Target, an SseB N-terminal domain-containing protein from Nocardiaceae: MDIVDSGPLRSEIAAFYSGFGQADVLRAAVRDSLLIVPITSDDRVWTSTVRGVRWMTAFTTLAEYAAFENARGVDADAVYRHHTVRGRWLVDYAEQRPDPTGVLVDIAGARPMAFPPRVDEAEGPAGV

Starting minibinder, 63 residues: MRWEDLSPETKEEIRLFRSGEPRGKEAAEDLERMADESDDPAFRDLLRSFARNVAEAAEEREQ

Modelled complex:
């Protein structure tokens, strides 16, 4: 069976919207997906911060990425910089940031999904 | 800002999102609060659209 690299992730997101999603399956799917990540003019991952949480954005298709750039304002002469990375790289990068950092997938589409920062950095048995 | 500098309310919202339980209307309300506190107008509009999509999906599940 041939699977498009972002197809399983898109399917698991759809399952969440239908009420049948499983968080562990979704988190595994995002790690295995290829994602398009917007890059700022100074070669950093684009982010927006809300209430102390930094949000990176990522996109499962070029169409989803284009929708995001259009929503932020279109300049016909602009160079829209981006990288394609494995989702595991992006999630691991987010977890390495000193401030709480999450990932928003397909934020400009019909079924966006949030992958929030880790709640605690050590998984202690007593919930420390 | 570090993790421990976040408000208790924000930490709890993160815990709930990370648990993977879709809350339907509750998740949409949280996204609206995020939008209200976003300083980026385009990102704020995107968060509001996200909230609408979540709320509409939850409504369809409830009939």
């Amino acid at each position: 069976m041939d699977i498009v690299d972002s197809g399983p992730l898109r399917s698991e997101i759809a399952a969440f919207y239908s009420g049948f999603g499983q968080a562990d399956v979704l988190r595994a799917a995002v790690r295995d997906s290829l994602l398009i990540v917007p890059i700022t003019s100074d070669d950093r991952v684009w982010t927006s911060t809300v209430r102390g949480v930094r949000w990176m954005t990522a996109f499962t298709t070029l169409a989803e990425y284009a929708a995001f750039e259009n929503a932020r304002g279109v300049d016909a002469d602009a160079v829209y910089r981006h990288h394609t990375v494995r989702g595991r790289w992006l999630v691991d990068y987010a977890e390495q940031r000193p401030d709480p950092t999450g990932v928003l997938v397909d934020i400009a589409g019909a079924r966006p999904m949030a992958f929030p920062p880790r709640v605690d950095e050590a998984e202690g048995p007593a919930g420390v | 800002m570090r993790w421990e500098d976040l408000s208790p309310e924000t930490k709890e919202e993160i815990r709930l999102f990370r648990s993977g339980e879709p809350r339907g209307k509750e998740a949409a309300e949280d996204l609206e609060r995020m939008a209200d506190e976003s300083d980026d107008p385009a990102f704020r509009d995107l968060l509001r659209s996200f909230a609408r999509n979540v709320a509409e999906a939850a409504e369809e599940r409830e009939q």

The binder's three helices lie across a largely hydrophobic site. It includes the target's strand residues Val50, Val53, Trp55 and Met113, its helical residues Phe16, Tyr17 and Phe68, and its loops bearing Arg51, Ile107 and Val119.

The structures and binding effects described here, however plausible, are computed rather than measured. Each round edits the baseline, the best design so far. Residues belong to the binder unless marked as the target's.

## Round 1

Q: Is binding tighter, looser or the same with E13Q/E37D/N53K/R61L?

A: About the same, by prediction. Gln13 trades a salt bridge to target Arg51 for a hydrogen bond, while Asp37 keeps its own bridge. Lys53 hydrogen-bonds to the target backbone at Gly109 instead of Ala110, and Leu61 gives up a hydrogen bond to target Tyr17 but touches target Gly19. The baseline stands.

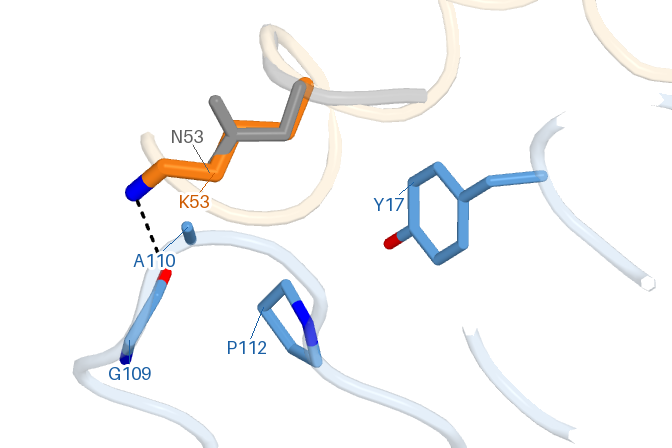
N53K, with the old side chain gray, the new one orange, and target Gly109, Ala110 and Pro112 blue. In every panel, a dashed line is a polar contact in that particular model; a bond that most other predictions lack is treated as absent in the text.

## Round 2

Q: Does V54A leave binding unchanged?

A: No, predicted binding drops sharply. Val54 rests against target Tyr17, and with alanine no reliable complex emerges. The lost methyl groups may support that contact or the binder's own fold.

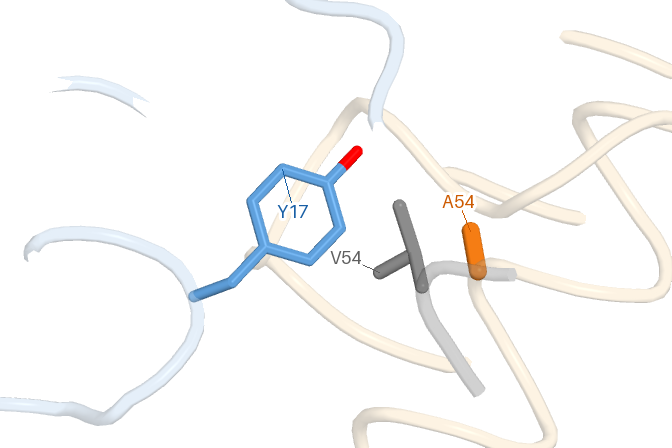
V54A beside target Tyr17.

## Round 3

Q: How does F17L/D30E/N53K/R61L bind compared with the baseline?

A: It is predicted to bind much as the baseline does. Leu17 keeps phenylalanine's contact with target Pro116, suggesting that a ring is not essential there. Position 30 contributes little contact either way, and Lys53 and Leu61 behave as in round 1.

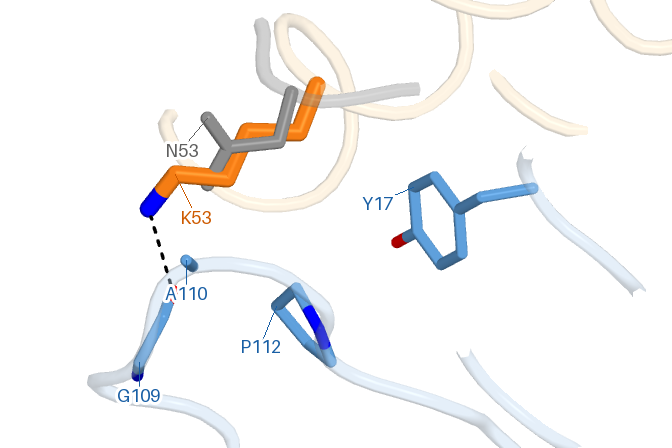
N53K near target Gly109, Ala110 and Pro112.

## Round 4

Q: Does W3L improve or worsen binding?

A: Neither; it looks neutral in the model. Leucine meets target Pro100 and Val119 just as tryptophan does, so a smaller hydrophobic side chain seems sufficient.

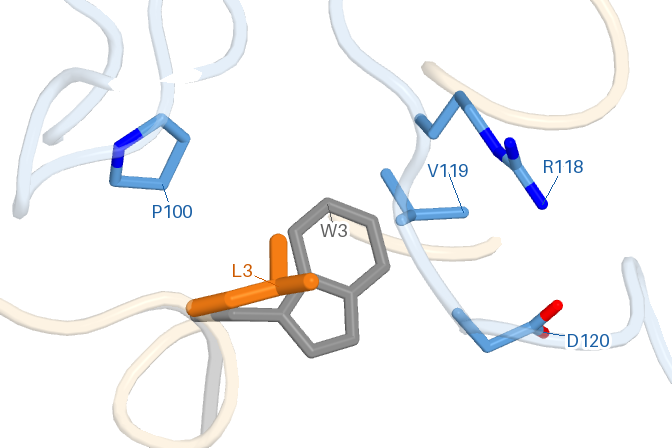
W3L beside target Pro100 and Val119.

## Round 5

Q: Does P22W/E37Y/L46F/F50M bind the target more tightly than the baseline?

A: No; predicted binding is far weaker, with no dependable placement on the target. In the baseline, Leu46 nestles among target Phe68, Ala71 and Ile107, Phe50 covers target Leu104 and Pro112, and Glu37 pairs with target Arg51. Pro22 has no lasting contact. Reshaping the hydrophobic center may spoil the fit, but no single edit can be blamed.

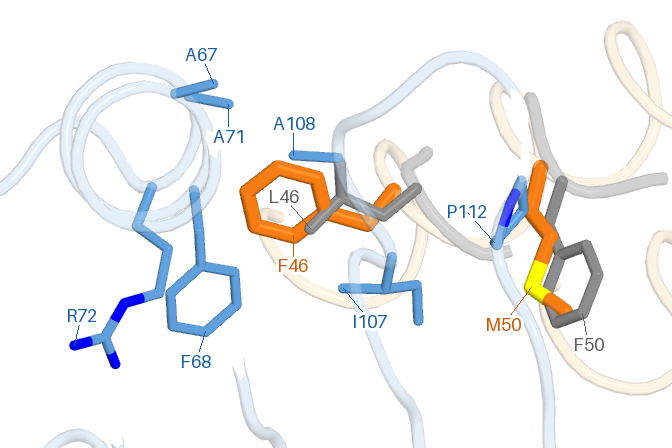
L46F/F50M among target Phe68, Ala71, Ile107 and Pro112.

## Round 6

Q: Would you expect T10A/E12R/E13M/E37D to help the binder engage the target?

A: Yes, it is predicted to help, and it becomes the baseline. Where Glu13 forms a salt bridge with target Arg51, Met13 spreads over target Val50, Arg51, Val53 and Trp55. Asp37 preserves the other bridge to that arginine, Ala10 only grazes the target, and Arg12 has no steady partner. Methionine's flexible, nonpolar chain plausibly explains the gain, though it is not tested alone.

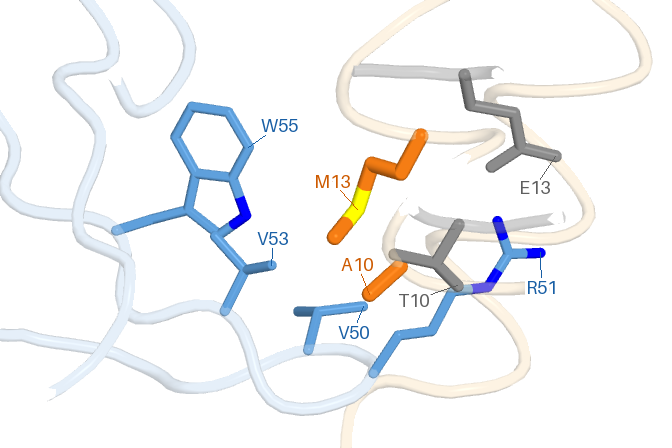
T10A/E13M near target Val50, Arg51, Val53 and Trp55.

## Round 7

Q: What is the verdict on D40I: tighter, looser or the same?

A: Much looser, as modelled. Asp40 only brushes target Trp46 and Ser48, and Ile40 only the latter, so direct contacts explain little. Aspartate may stabilize the loop leading into helix 3; elsewhere, Met34 loses target Trp55 and Phe50 loses target Leu104.

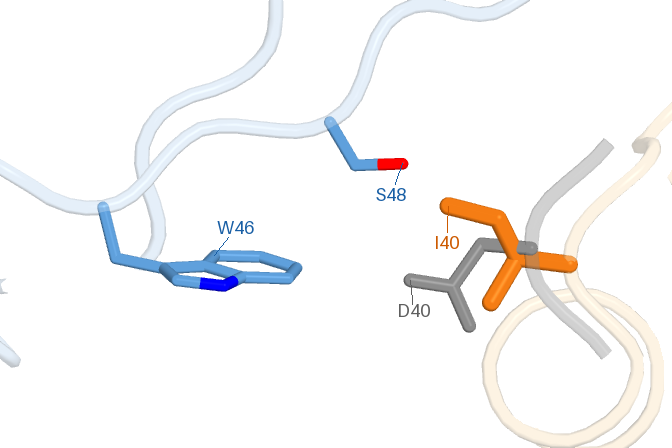
D40I near target Trp46 and Ser48.

## Round 8

Q: Is binding unchanged by S38Y?

A: No, computed binding falls steeply. Ser38 hardly reaches the target, whereas tyrosine hydrogen-bonds to target Ser48 and Thr49 and leans on target Val50. However, Met13 loses target Arg51 and Met34 loses target Trp55, suggesting that the bulky ring disturbs neighboring packing.

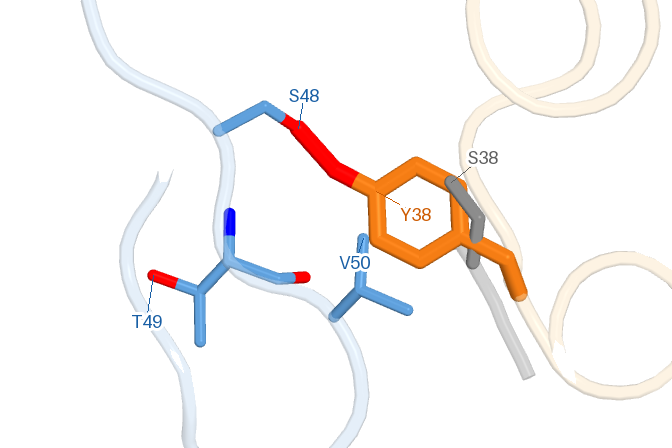
S38Y beside target Ser48, Thr49 and Val50.

## Round 9

Q: How does the E21P variant compare with the baseline?

A: It is predicted to bind more tightly and becomes the new baseline. Glu21 touches only target Phe16, while proline also reaches target Tyr17 and Met113. Nearby, Arg23 gains hydrogen bonds to the target backbone at Phe16 and Tyr17. Proline probably suits this nonpolar patch and may also stiffen the loop.

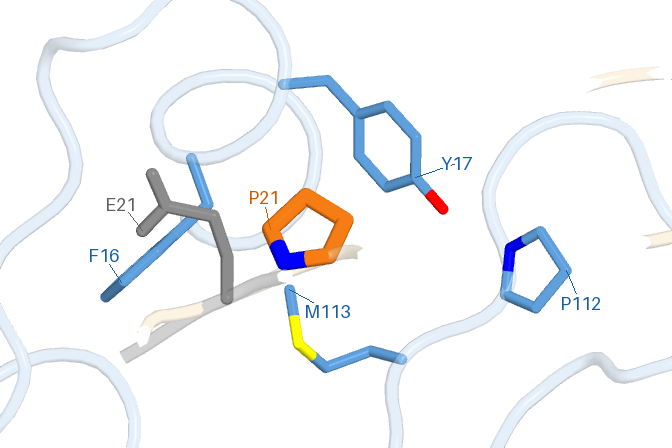
E21P beside target Phe16, Tyr17 and Met113.

## Round 10

Q: Can you tell whether M1Y improves or worsens binding?

A: It worsens predicted binding. Met1 touches target Pro100, and tyrosine adds target Pro98, Asp99 and Val119. Meanwhile, Leu6 shifts from target Val119 to target Pro100, and Glu9 loses its backbone hydrogen bond with target Arg51. These rearrangements may outweigh the added packing.

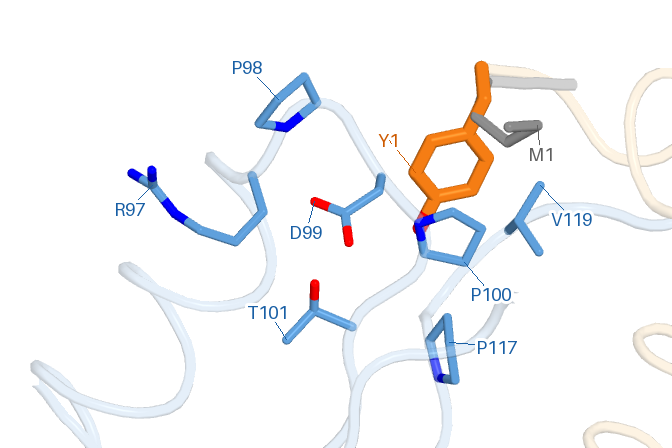
M1Y near target Pro98, Asp99, Pro100 and Val119.

## Round 11

Q: Does E9G/P21V/D37W/L46V hold the target more tightly than the baseline?

A: No, modelled binding is essentially unchanged, so the baseline stays. Gly9 loses the hydrogen bond to target Arg51, and Trp37 loses the salt bridge but adds packing against target Val50. Val21 and Val46 keep their hydrophobic patches, apart from target Met113 and Ala71 respectively. Gains and losses may cancel.

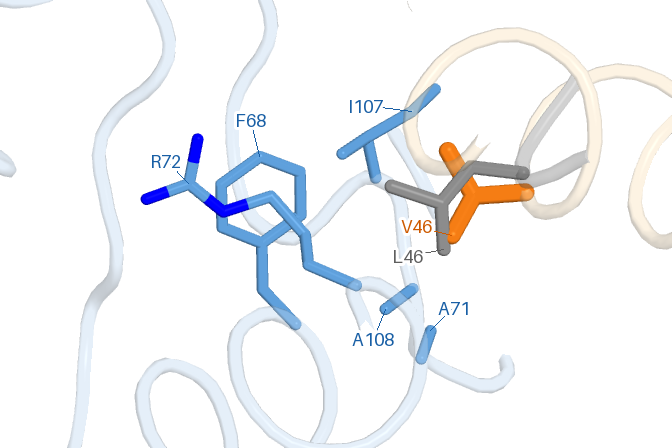
L46V among target Phe68, Ala71, Ile107 and Ala108.

## Round 12

Q: Should G24F help the binder engage the target?

A: No, it is expected to hinder engagement. Gly24 has no stable contact, and although phenylalanine reaches target Phe16, Pro21 loses target Tyr17 and Met13 loses target Val50. The loop may need glycine's small size or backbone freedom.

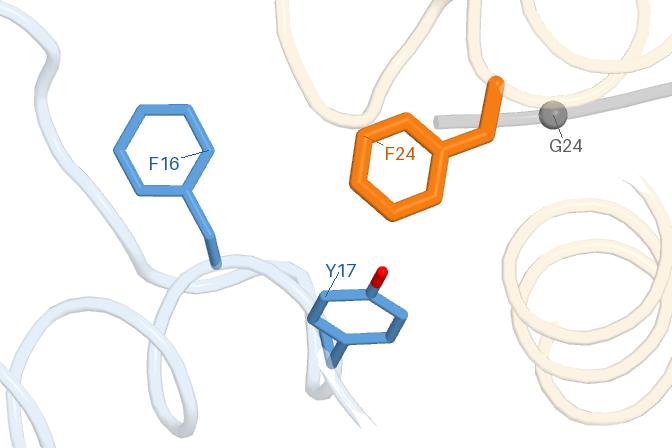
G24F near target Phe16 and Tyr17, with the old binder laid onto the new pose.

## Round 13

Q: Does L6G/R15L/G20N/D40A give tighter, looser or the same binding?

A: Far looser by prediction, with no convincing bound arrangement. The edits remove the side chain of Leu6, which touches target Val119, and the charge of Arg15, which pairs with target Glu121. Gly20 and Asp40 scarcely meet the target but may shape their loops. The individual effects cannot be separated.

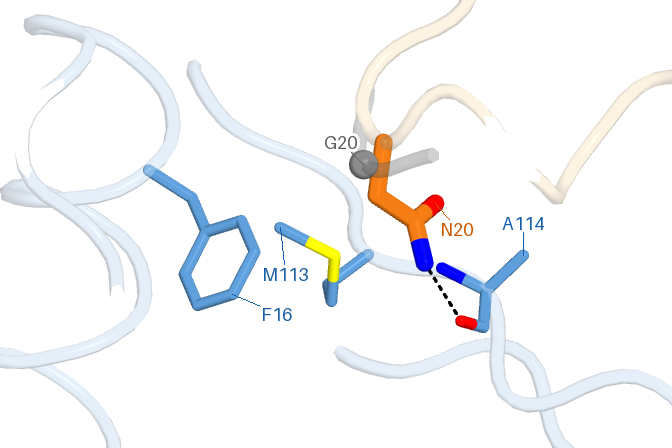
G20N near target Phe16, Met113 and Ala114.

## Round 14

Q: Does F50Q leave binding as it is?

A: No, predicted binding goes down. Phe50 lies against target Ile107 and Pro112. Glutamine keeps the latter contact and hydrogen-bonds to the target backbone at Ile107 and Gly109, but those bonds apparently do not repay the cost of taking a polar amide out of water and losing the ring.

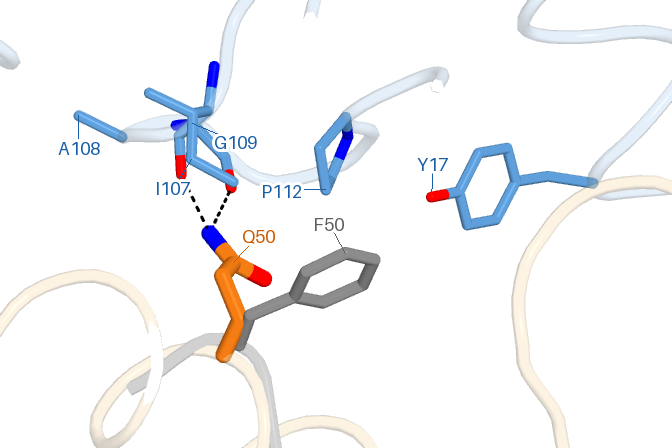
F50Q beside target Ile107, Gly109 and Pro112.

## Round 15

Q: How does the R61L variant bind relative to the baseline?

A: About equally well, by prediction. In this baseline neither arginine nor leucine holds a contact with the target, which probably explains the indifference.

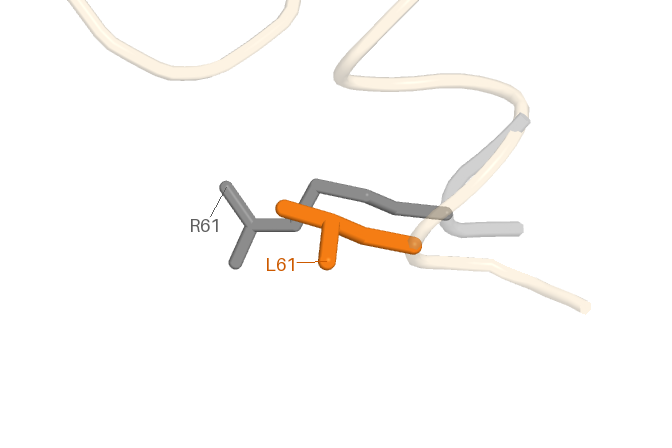
R61L, with no target residue close enough to draw.

## Round 16

Q: Is binding improved or worsened by A10E?

A: Worsened, in the model. Ala10 skims target Arg51 and Val53. Glutamate presses against that valine without forming a salt bridge, while Glu9 and Arg33 lose backbone hydrogen bonds with target Arg51. A larger, charged side chain seems to fit poorly here.

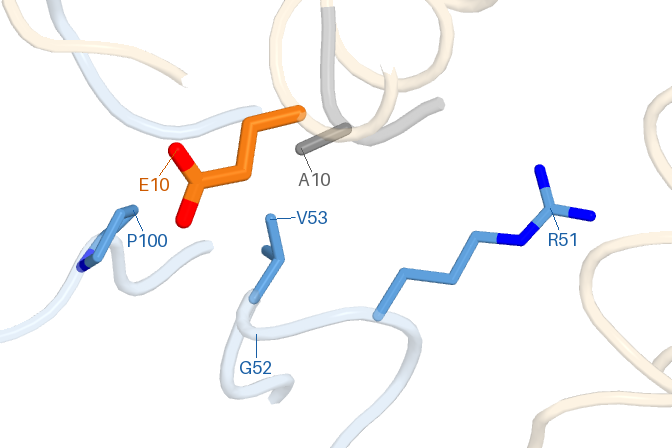
A10E near target Arg51, Gly52 and Val53.

## The best design and what the target wants

The best design comes from round 9 and carries T10A/E12R/E13M/E21P/E37D. It is predicted to bind far better than the start, with a confidently modelled interface.

Its sequence: MRWEDLSPEAKRMIRLFRSGPPRGKEAAEDLERMADDSDDPAFRDLLRSFARNVAEAAEEREQ

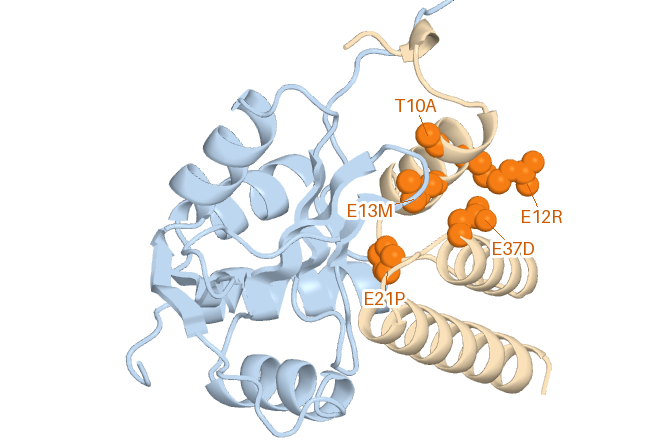
The final complex, with the target pale blue, the binder pale orange and the side chains that differ from the start as orange spheres.

The predictions favor a hydrophobic center, with Phe43 against target Trp46, Val50 and Trp55, Leu46 against target Phe68 and Ile107, and phenylalanine rather than glutamine at position 50. They also favor extending nonpolar contact through Pro21 on target Phe16, Tyr17 and Met113, and probably through Met13 on target Val50, Val53 and Trp55.

Around this center, Asp37 pairs with target Arg51, and Arg15 and Arg18 with target Glu121, though the Asp37 bridge appears replaceable. Positions 3 and 61 tolerate leucine.

The predictions argue against shrinking Val54, replacing Asp40 with a nonpolar residue, putting glutamate at position 10, or adding aromatic bulk at positions 1, 24 and 38. New contacts at those last three positions come with losses elsewhere and weaker predicted binding.